# Minibinder designs against an NfeD-like C-terminal domain-containing protein from Bacteroidales

Target sequence: MVIRARSFNKVALKTDVDSKLTSSRDLGIEPGDEGITLSRLAPIGKARIKGITVEAKSMDELIDENTPVEVLRVDGYNVLVKRKEQTDIHA
Starting binder: GPDVDDVVRAFENGESVAEVDLPTLDEAKEFYRRLRPIIESRTGKTPRGVYVPKTKRAYIWIPPNQ

Backbone model:
Amino acid sequence: MVIRARSFNKVALKTDVDSKLTSSRDLGIEPGDEGITLSRLAPIGKARIKGITVEAKSMDELIDENTPVEVLRVDGYNVLVKRKEQTDIHA
Amino acid sequence: GPDVDDVVRAFENGESVAEVDLPTLDEAKEFYRRLRPIIESRTGKTPRGVYVPKTKRAYIWIPPNQ
């Protein structure tokens, strides 16, 4: 598996599709999928999930930018997420 | 395995967050330790990162302000 940086151009194309009729469900995002926030979710912001930038909503709490999240469910164009367990790697 | 040069190239190409599969936290810390001086040399900024043990994935980014 190549888990390196992602291609930039795919994000731009998928964003255009999302602005029309394509829901997050149609992009293959499912409960249990992992991603990371690209903005603060208070309660709505942006996250990258499976390489796709989507609108994400926090369930119960504010979630800061650059926080790993898990998809709880997909509600039309919104992806409901919760914070995922993580450990700092700076040491 | 994952290569720090690939992460550097991703940031140079405008990615906001790099995703790297690493089998353990210790390997993620080692990867970060190798990556940090390279990023600091090229950008003057300190990268940040976290590891998710359940999925064995590290996320690394460069904060825009410090």

All structures and binding effects described here were computed; none was measured. The binder had 66 residues, and the starting design was the first template.

The modelled site on the target combined strand residues E34, I36, R48, N66 and P68 with the loop from K84 to H90. Binder helix 2 placed L25 on target T87, K29 on I89, and Y32 on I89 and H90. In binder strand 2, the backbones of G49 and Y51 hydrogen-bonded with those of I89 and T87, while V50 and V52 packed beside them. From strand 3, R57 and Y59 reached E34, and W61 lay on N66. Near the binder's first strand, E15 formed a salt bridge with R48.

1. The first design combined N13H + A28K + Y51W + Y59H. N13 (helix 1) had no steady target contact, and A28 (helix 2) only grazed I89. Y51 paired backbone to backbone with T87, and Y59 hydrogen-bonded to E34 while packing on E34, I36 and P68. The set was predicted to destabilize the complex strongly, and the template was kept. The model gave no reliable placement, so new contacts could not be read. One possible factor was the charge that A28K brought near nonpolar I89.

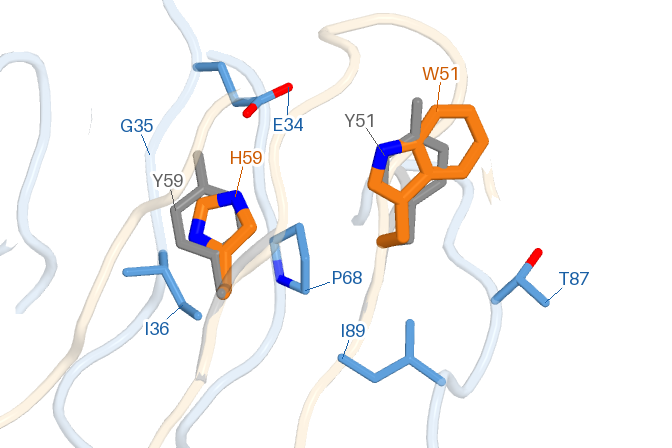
Close-up of Y59H and Y51W near target residues E34, G35, I36, P68, T87 and I89, with the old side chains gray, the new ones orange and the target's residues blue. In every panel, a dashed line is a polar contact in that particular model; the description keeps to bonds found in a majority of the models.

2. The next design carried E15D + K54D + W61T. E15 (loop) formed a salt bridge with R48 and also touched R6 and S7; K54 (loop) grazed K84; W61 (strand 3) packed on N66. This design came out ahead in the prediction, and all three mutations entered the template. D15 kept the salt bridge with R48, T61 still packed on N66, and D54 gained a salt bridge with K84, although it also sat near the like-charged E70. Replacing a positive charge with a negative one beside K84 probably helped, but the three effects were not separated.

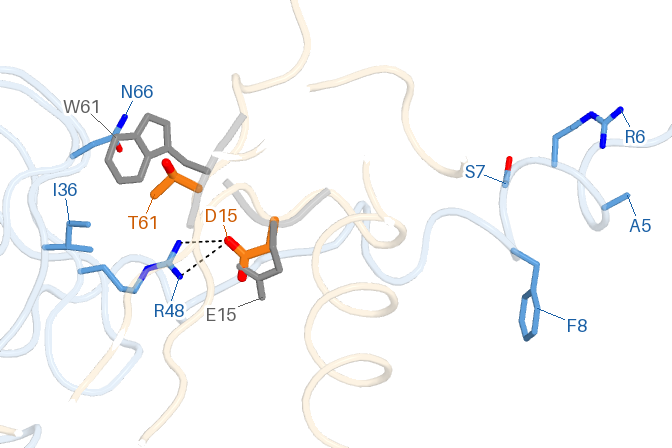
Close-up of E15D and W61T near target residues A5, R6, S7, F8, I36, R48 and N66.

3. K29Y + V50T + V52D altered one helix 2 residue and two in strand 2. K29 packed on I89, V50 on P68 and Q86, and V52 on E34, P68 and K84. The design was strongly disfavored by the calculation and was dropped. No dependable interface was modelled. V52D would put a negative charge close to E34, a plausible source of repulsion, though its share of the loss is unknown.

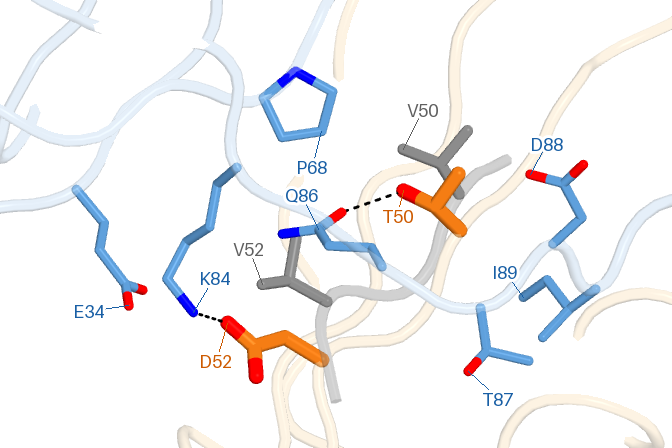
Close-up of V50T and V52D near target residues E34, P68, K84, Q86, T87, D88 and I89.

4. Y32W + P47L + R57K + A58Y followed. Y32 packed on I89 and H90, P47 (loop) brushed H90, R57 held a salt bridge with E34, and A58 (strand 3) brushed I89. By the model, this version was far less likely to bind, so the template stood. W32 and Y58 both packed on I89, but K57 only grazed E34, and the D15 salt bridge with R48 disappeared. Losing two charge pairs may have outweighed the added aromatic packing.

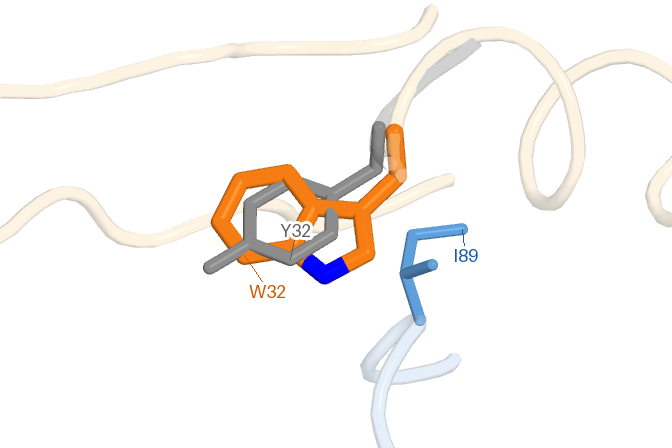
Close-up of Y32W near target residue I89.

5. In E19Y + R48F + V50A + T61I, the original E19 (strand 1) barely met R48 of the target. The binder's own R48 (strand 2) packed on H90, V50 on P68 and Q86, and T61 on N66. The prediction put this design far behind the template, which was retained. Y19 gained contacts with R6 and F8, and F48 packed on N66 and H90. However, A50 kept only P68, I61 moved to I36, and R57 lost its salt bridge with E34. The smaller side chain at 50 and the lost charge pair are likely contributors.

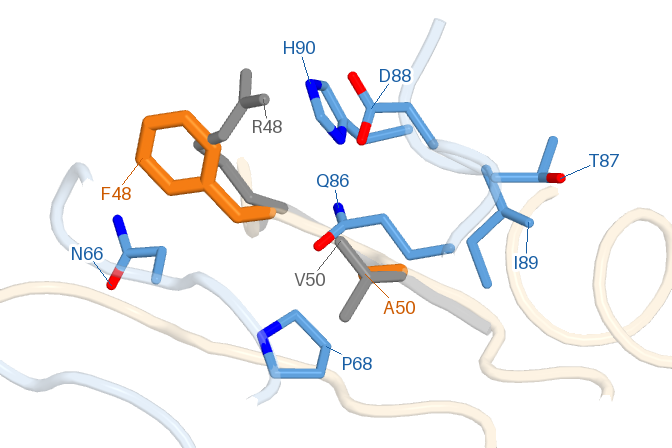
Close-up of V50A and R48F near target residues N66, P68, Q86, T87, D88, I89 and H90.

6. D15E + A28T + V50I + D54Y changed four contacting positions. D15 and D54 held salt bridges with R48 and K84, A28 packed on I89, and V50 on P68 and Q86. The calculation strongly disfavored the combination, and none of it was carried forward. The resulting interface was too uncertain to interpret. D54Y removed the negative charge facing K84, which may have contributed.

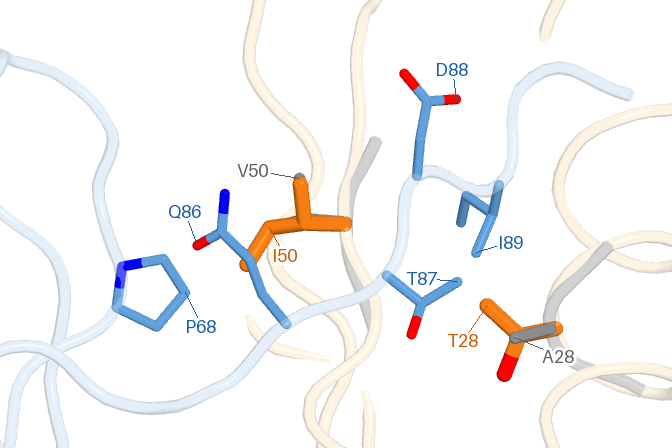
Close-up of V50I and A28T near target residues P68, Q86, T87, D88 and I89.

7. L25Y + Y51F + D54E + R57M was tried next. L25 packed on T87, Y51 made its backbone pairing with T87, D54 bridged to K84, and R57 bridged to E34. The design was predicted to destabilize the complex, by a clear but not extreme margin, and the template was unchanged. Y25 added contacts with D88 and I89, F51 kept the backbone pairing, and E54 kept its salt bridge. M57 had no steady contact, and Y59 lost its hold on E34. An uncharged residue at 57 cannot pair with E34, which probably counted against the set.

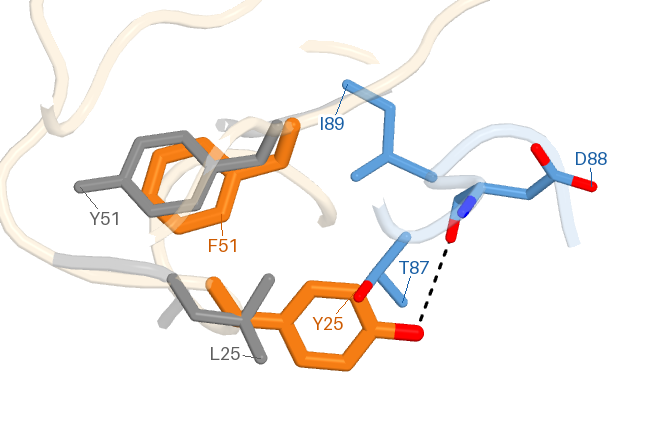
Close-up of Y51F and L25Y near target residues T87, D88 and I89.

8. Y32E + A58P + Y59F + T61N touched helix 2 and strand 3. Y32 packed on I89 and H90, and A58 grazed I89. Y59 hydrogen-bonded to E34 and to the backbone of G35 while packing on the E34–I36 stretch and P68; T61 lay on N66. The outcome was a large predicted loss, and the template remained as it was. No trustworthy contacts emerged. A charged glutamate suits nonpolar I89 poorly, so Y32E is one suspect among four.

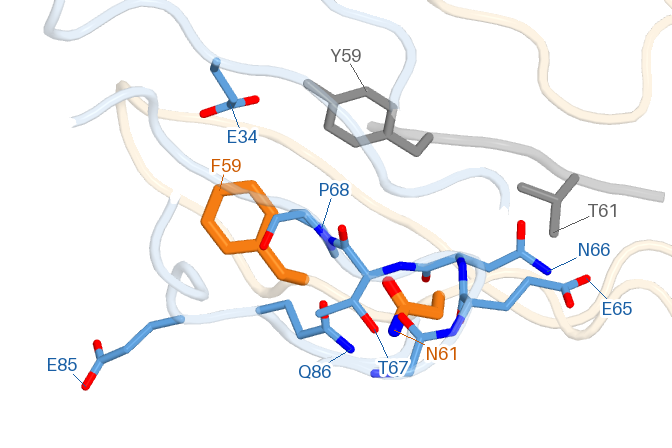
Close-up of Y59F and T61N near target residues E34, D64, E65, N66, T67, P68, E85 and Q86.

9. D15A + L25K + T61P replaced the partner of R48, the leucine on T87 and the threonine on N66. The model rated this design much less likely to bind, and the template was kept. A15 made no steady contact, while K25 and P61 still packed on T87 and N66. V52 also lost its packing on E34. The missing charge pair with R48 offers a reasonable, partial explanation.

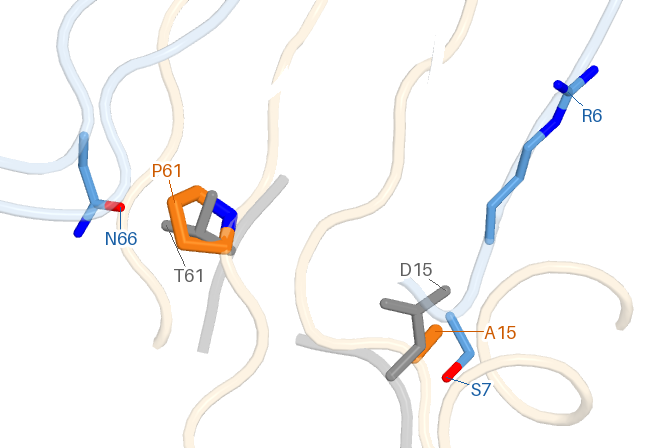
Close-up of D15A and T61P near target residues R6, S7 and N66.

10. E19Q + K29N + Y32L + Y59F came next. E19 barely met R48, K29 packed on I89, and Y32 on I89 and H90. Y59 hydrogen-bonded to E34 and the backbone of G35 and packed on E34, G35, I36 and P68. The set was predicted to stabilize the complex, and all four mutations joined the template. N29 packed on H90 and hydrogen-bonded to its backbone, L32 packed on I89 and A91, and F59 kept its packing without the hydrogen bonds. V17, R33 and Y51 gained contacts with L38, A91 and I89. Leucine's nonpolar fit to I89 and A91 may have helped, but no mutation was tested alone.

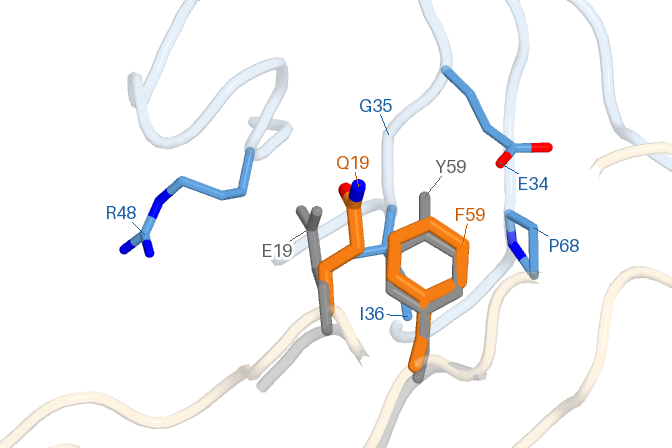
Close-up of Y59F and E19Q near target residues E34, G35, I36, R48 and P68.

11. V17K + L25F + R33N + V50L was built on the new template. V17 (strand 1) packed on I36, L38 and R48; L25 on T87 and I89; R33 (helix 2) on A91; V50 on P68 and Q86. It fell far behind in the prediction and was not adopted. K17 gained a salt bridge with E65 and a hydrogen bond to N66, and the other three new residues kept their neighbors. The contact list therefore does not explain the loss, though a lysine near R48 may be unfavorable.

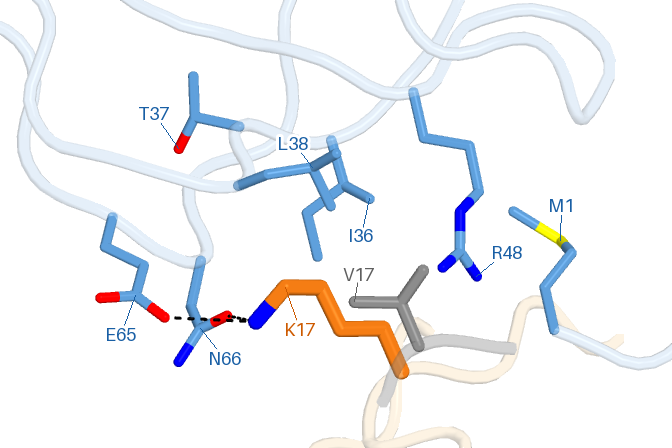
Close-up of V17K near target residues M1, I36, T37, L38, R48, E65 and N66.

12. V17A + L25N + P53F + D54T altered V17 and L25, which packed as before, P53 (loop), which skimmed E85 and T87, and D54, which bridged to K84. A strong destabilization was predicted, leaving the template in place. A17 only grazed its former neighbors, N25 hydrogen-bonded to T87 but lost I89, F53 made no steady contact, and T54 barely met K84. Less nonpolar surface and a lost charge pair plausibly account for this.

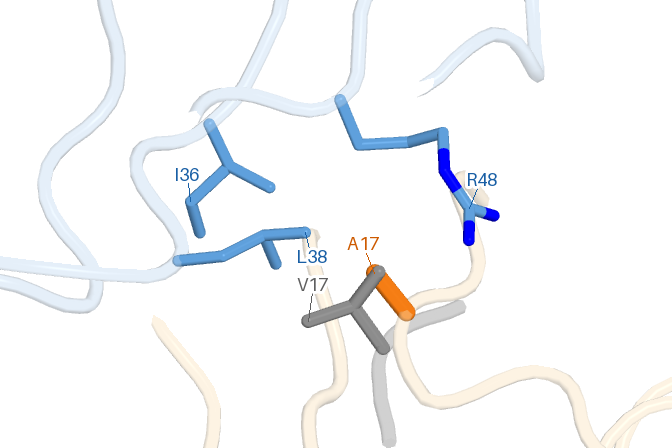
Close-up of V17A near target residues I36, L38 and R48.

13. With D15P + P53V + R57S, the residues replaced were the partner of R48, the loop proline near E85 and T87, and the partner of E34. The calculation disfavored the design heavily, and the template did not change. P15 packed on M1, V53 lost steady contact, and S57 kept only a hydrogen bond to E34. Two salt bridges were gone, the likeliest cause.

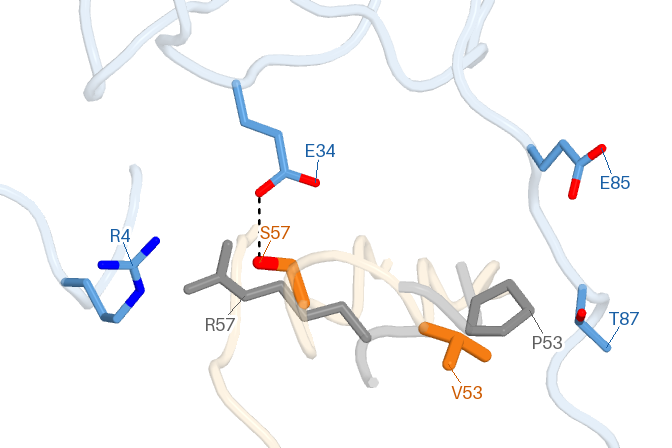
Close-up of R57S and P53V near target residues R4, E34, E85 and T87.

14. L25I + D54E + R57N + A58F affected L25 on T87 and I89, D54 on K84, R57 on E34, and A58, which grazed I89. By the model, binding became much less likely, and these mutations were discarded. I25 and E54 preserved their contacts and F58 packed on I89, but N57 replaced the salt bridge with a hydrogen bond, and N29 lost H90. The missing charge at 57 may have mattered most.

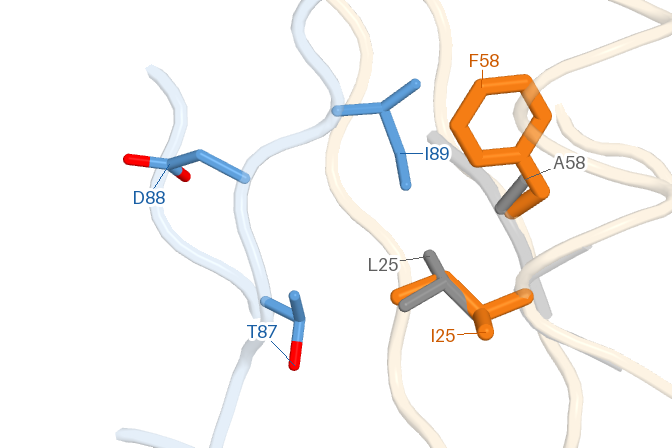
Close-up of L25I and A58F near target residues T87, D88 and I89.

15. V50I + Y51F + D54L + R57A changed V50 on P68 and Q86, Y51 on T87 and I89, and the salt-bridging D54 and R57. It came out far behind, and the template persisted. The model did not define the new interface. Both D54L and R57A removed charges that had faced opposite charges on the target, a probable handicap.

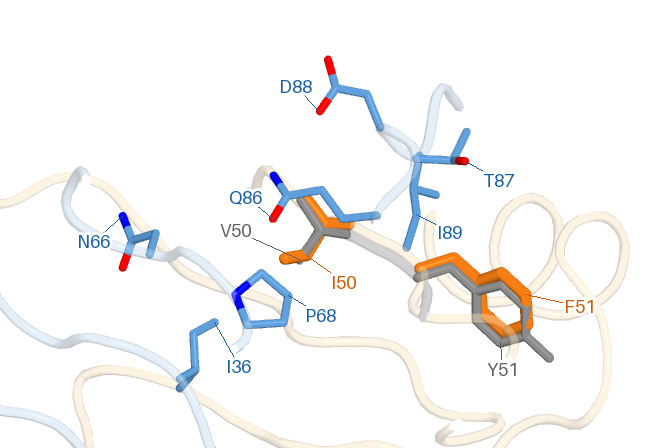
Close-up of V50I and Y51F near target residues I36, N66, P68, Q86, T87, D88 and I89.

16. N29F + R33F + F59L + I60N altered N29, bound to H90; R33, packed on A91; F59, packed on E34, G35, I36 and P68; and I60 (strand 3), which grazed I89. A large loss was predicted, so nothing was carried forward. Contacts could not be assigned with any assurance. I60N put a polar group near nonpolar I89, which may have been unhelpful.

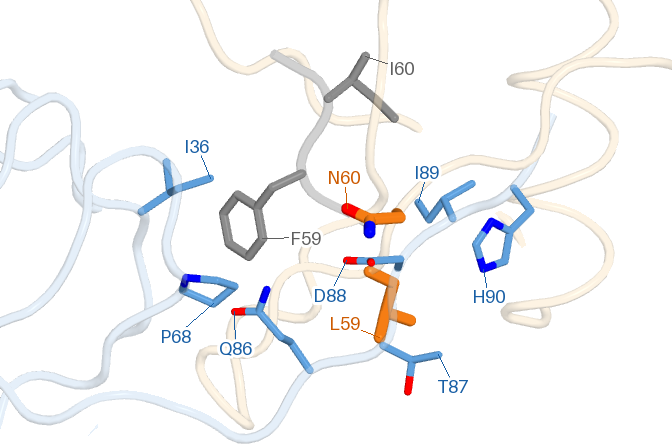
Close-up of F59L and I60N near target residues I36, P68, Q86, T87, D88, I89 and H90.

17. L25F + A28F + R33H concentrated on helix 2, where L25 and A28 packed on I89, L25 also met T87, and R33 lay on A91. The complex was predicted to be strongly destabilized, and the template was retained. Both phenylalanines kept their neighbors, but H33 had no steady contact, N29 lost H90 and L32 lost A91. The added bulk may have disturbed the helix's fit.

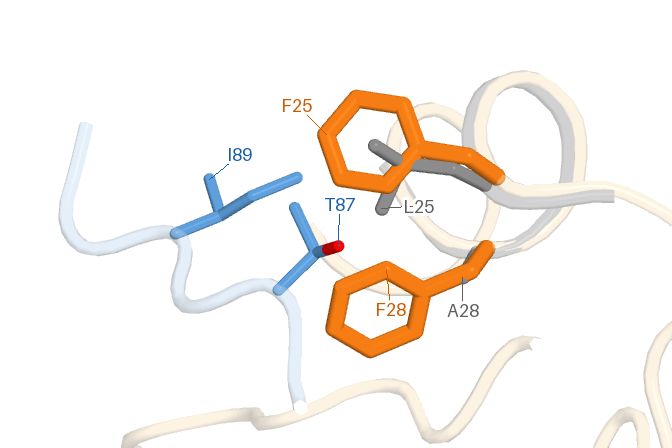
Close-up of L25F and A28F near target residues T87 and I89.

18. D15L + D54E + T55H replaced the partners of R48 and K84, along with T55 (loop), which hydrogen-bonded to and packed on E34. The design was far less favored by the calculation and was set aside. E54 kept its salt bridge, and H55 bonded to both E34 and K84. L15 made no steady contact, and F59 lost E34. Leucine could not replace the charge pairing with R48, a likely weakness.

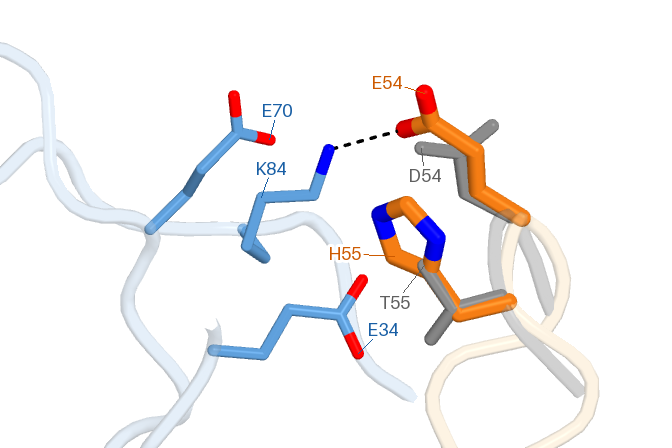
Close-up of T55H and D54E near target residues E34, E70 and K84.

19. L32H + R48L + R57K + A58S altered L32 on I89 and A91, the binder's R48, which had no steady contact, R57 on E34, and A58, which grazed I89. The model predicted much weaker binding, and the template stood. K57 preserved the salt bridge, but H32 lost A91, and V17, A28 and N29 each lost a contact. A more polar residue at 32 probably suited this nonpolar patch less well.

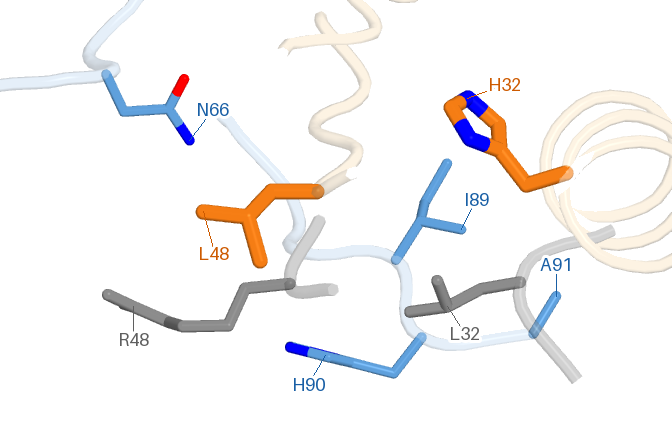
Close-up of L32H and R48L near target residues N66, I89, H90 and A91.

The best design overall was the one from paragraph 10, which combined E15D, E19Q, K29N, Y32L, K54D, Y59F and W61T. It was predicted to bind better than the starting design.

Final binder: GPDVDDVVRAFENGDSVAQVDLPTLDEANEFLRRLRPIIESRTGKTPRGVYVPDTKRAFITIPPNQ

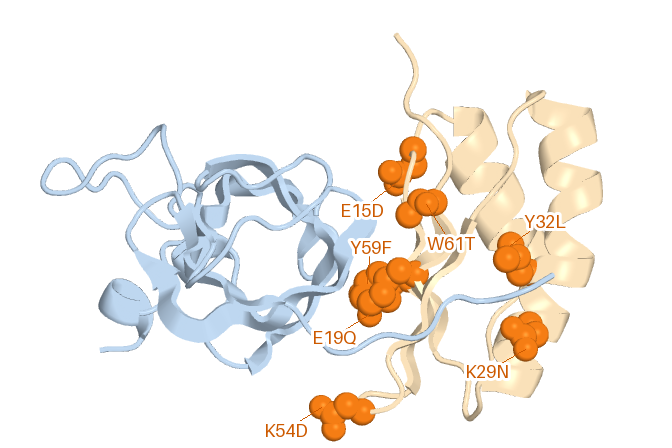
The whole final complex, with the target pale blue, the binder pale orange and the side chains that differ from the start shown as orange spheres.

**What this target wants from a binder**

The predictions favored a nonpolar face on helix 2 against T87, I89 and A91: leucine at 25 and 32, with small alanine at 28. Asparagine at 29 suited H90, whereas tyrosine and phenylalanine there appeared only in losing sets. In strand 2, the backbone pairing of positions 49 and 51 with I89 and T87 framed the site. Valine was favored at 50, where smaller, larger and more polar replacements all sat in losing designs, and valine also held up at 17 and 52.

Charges were best matched: aspartate at 15 for R48, aspartate at 54 for K84, and arginine at 57 for E34. Glutamate at 54 and lysine at 57 could keep their salt bridges yet still appeared in losing sets, so contact alone did not secure a good prediction. Phenylalanine at 59 packed well on E34, I36 and P68, and threonine at 61 sufficed beside N66.

The predictions advise against charged or strongly polar side chains facing I89, and against removing the charges opposite R48, K84 and E34. Because mutations were always combined, each of these preferences remains an inference.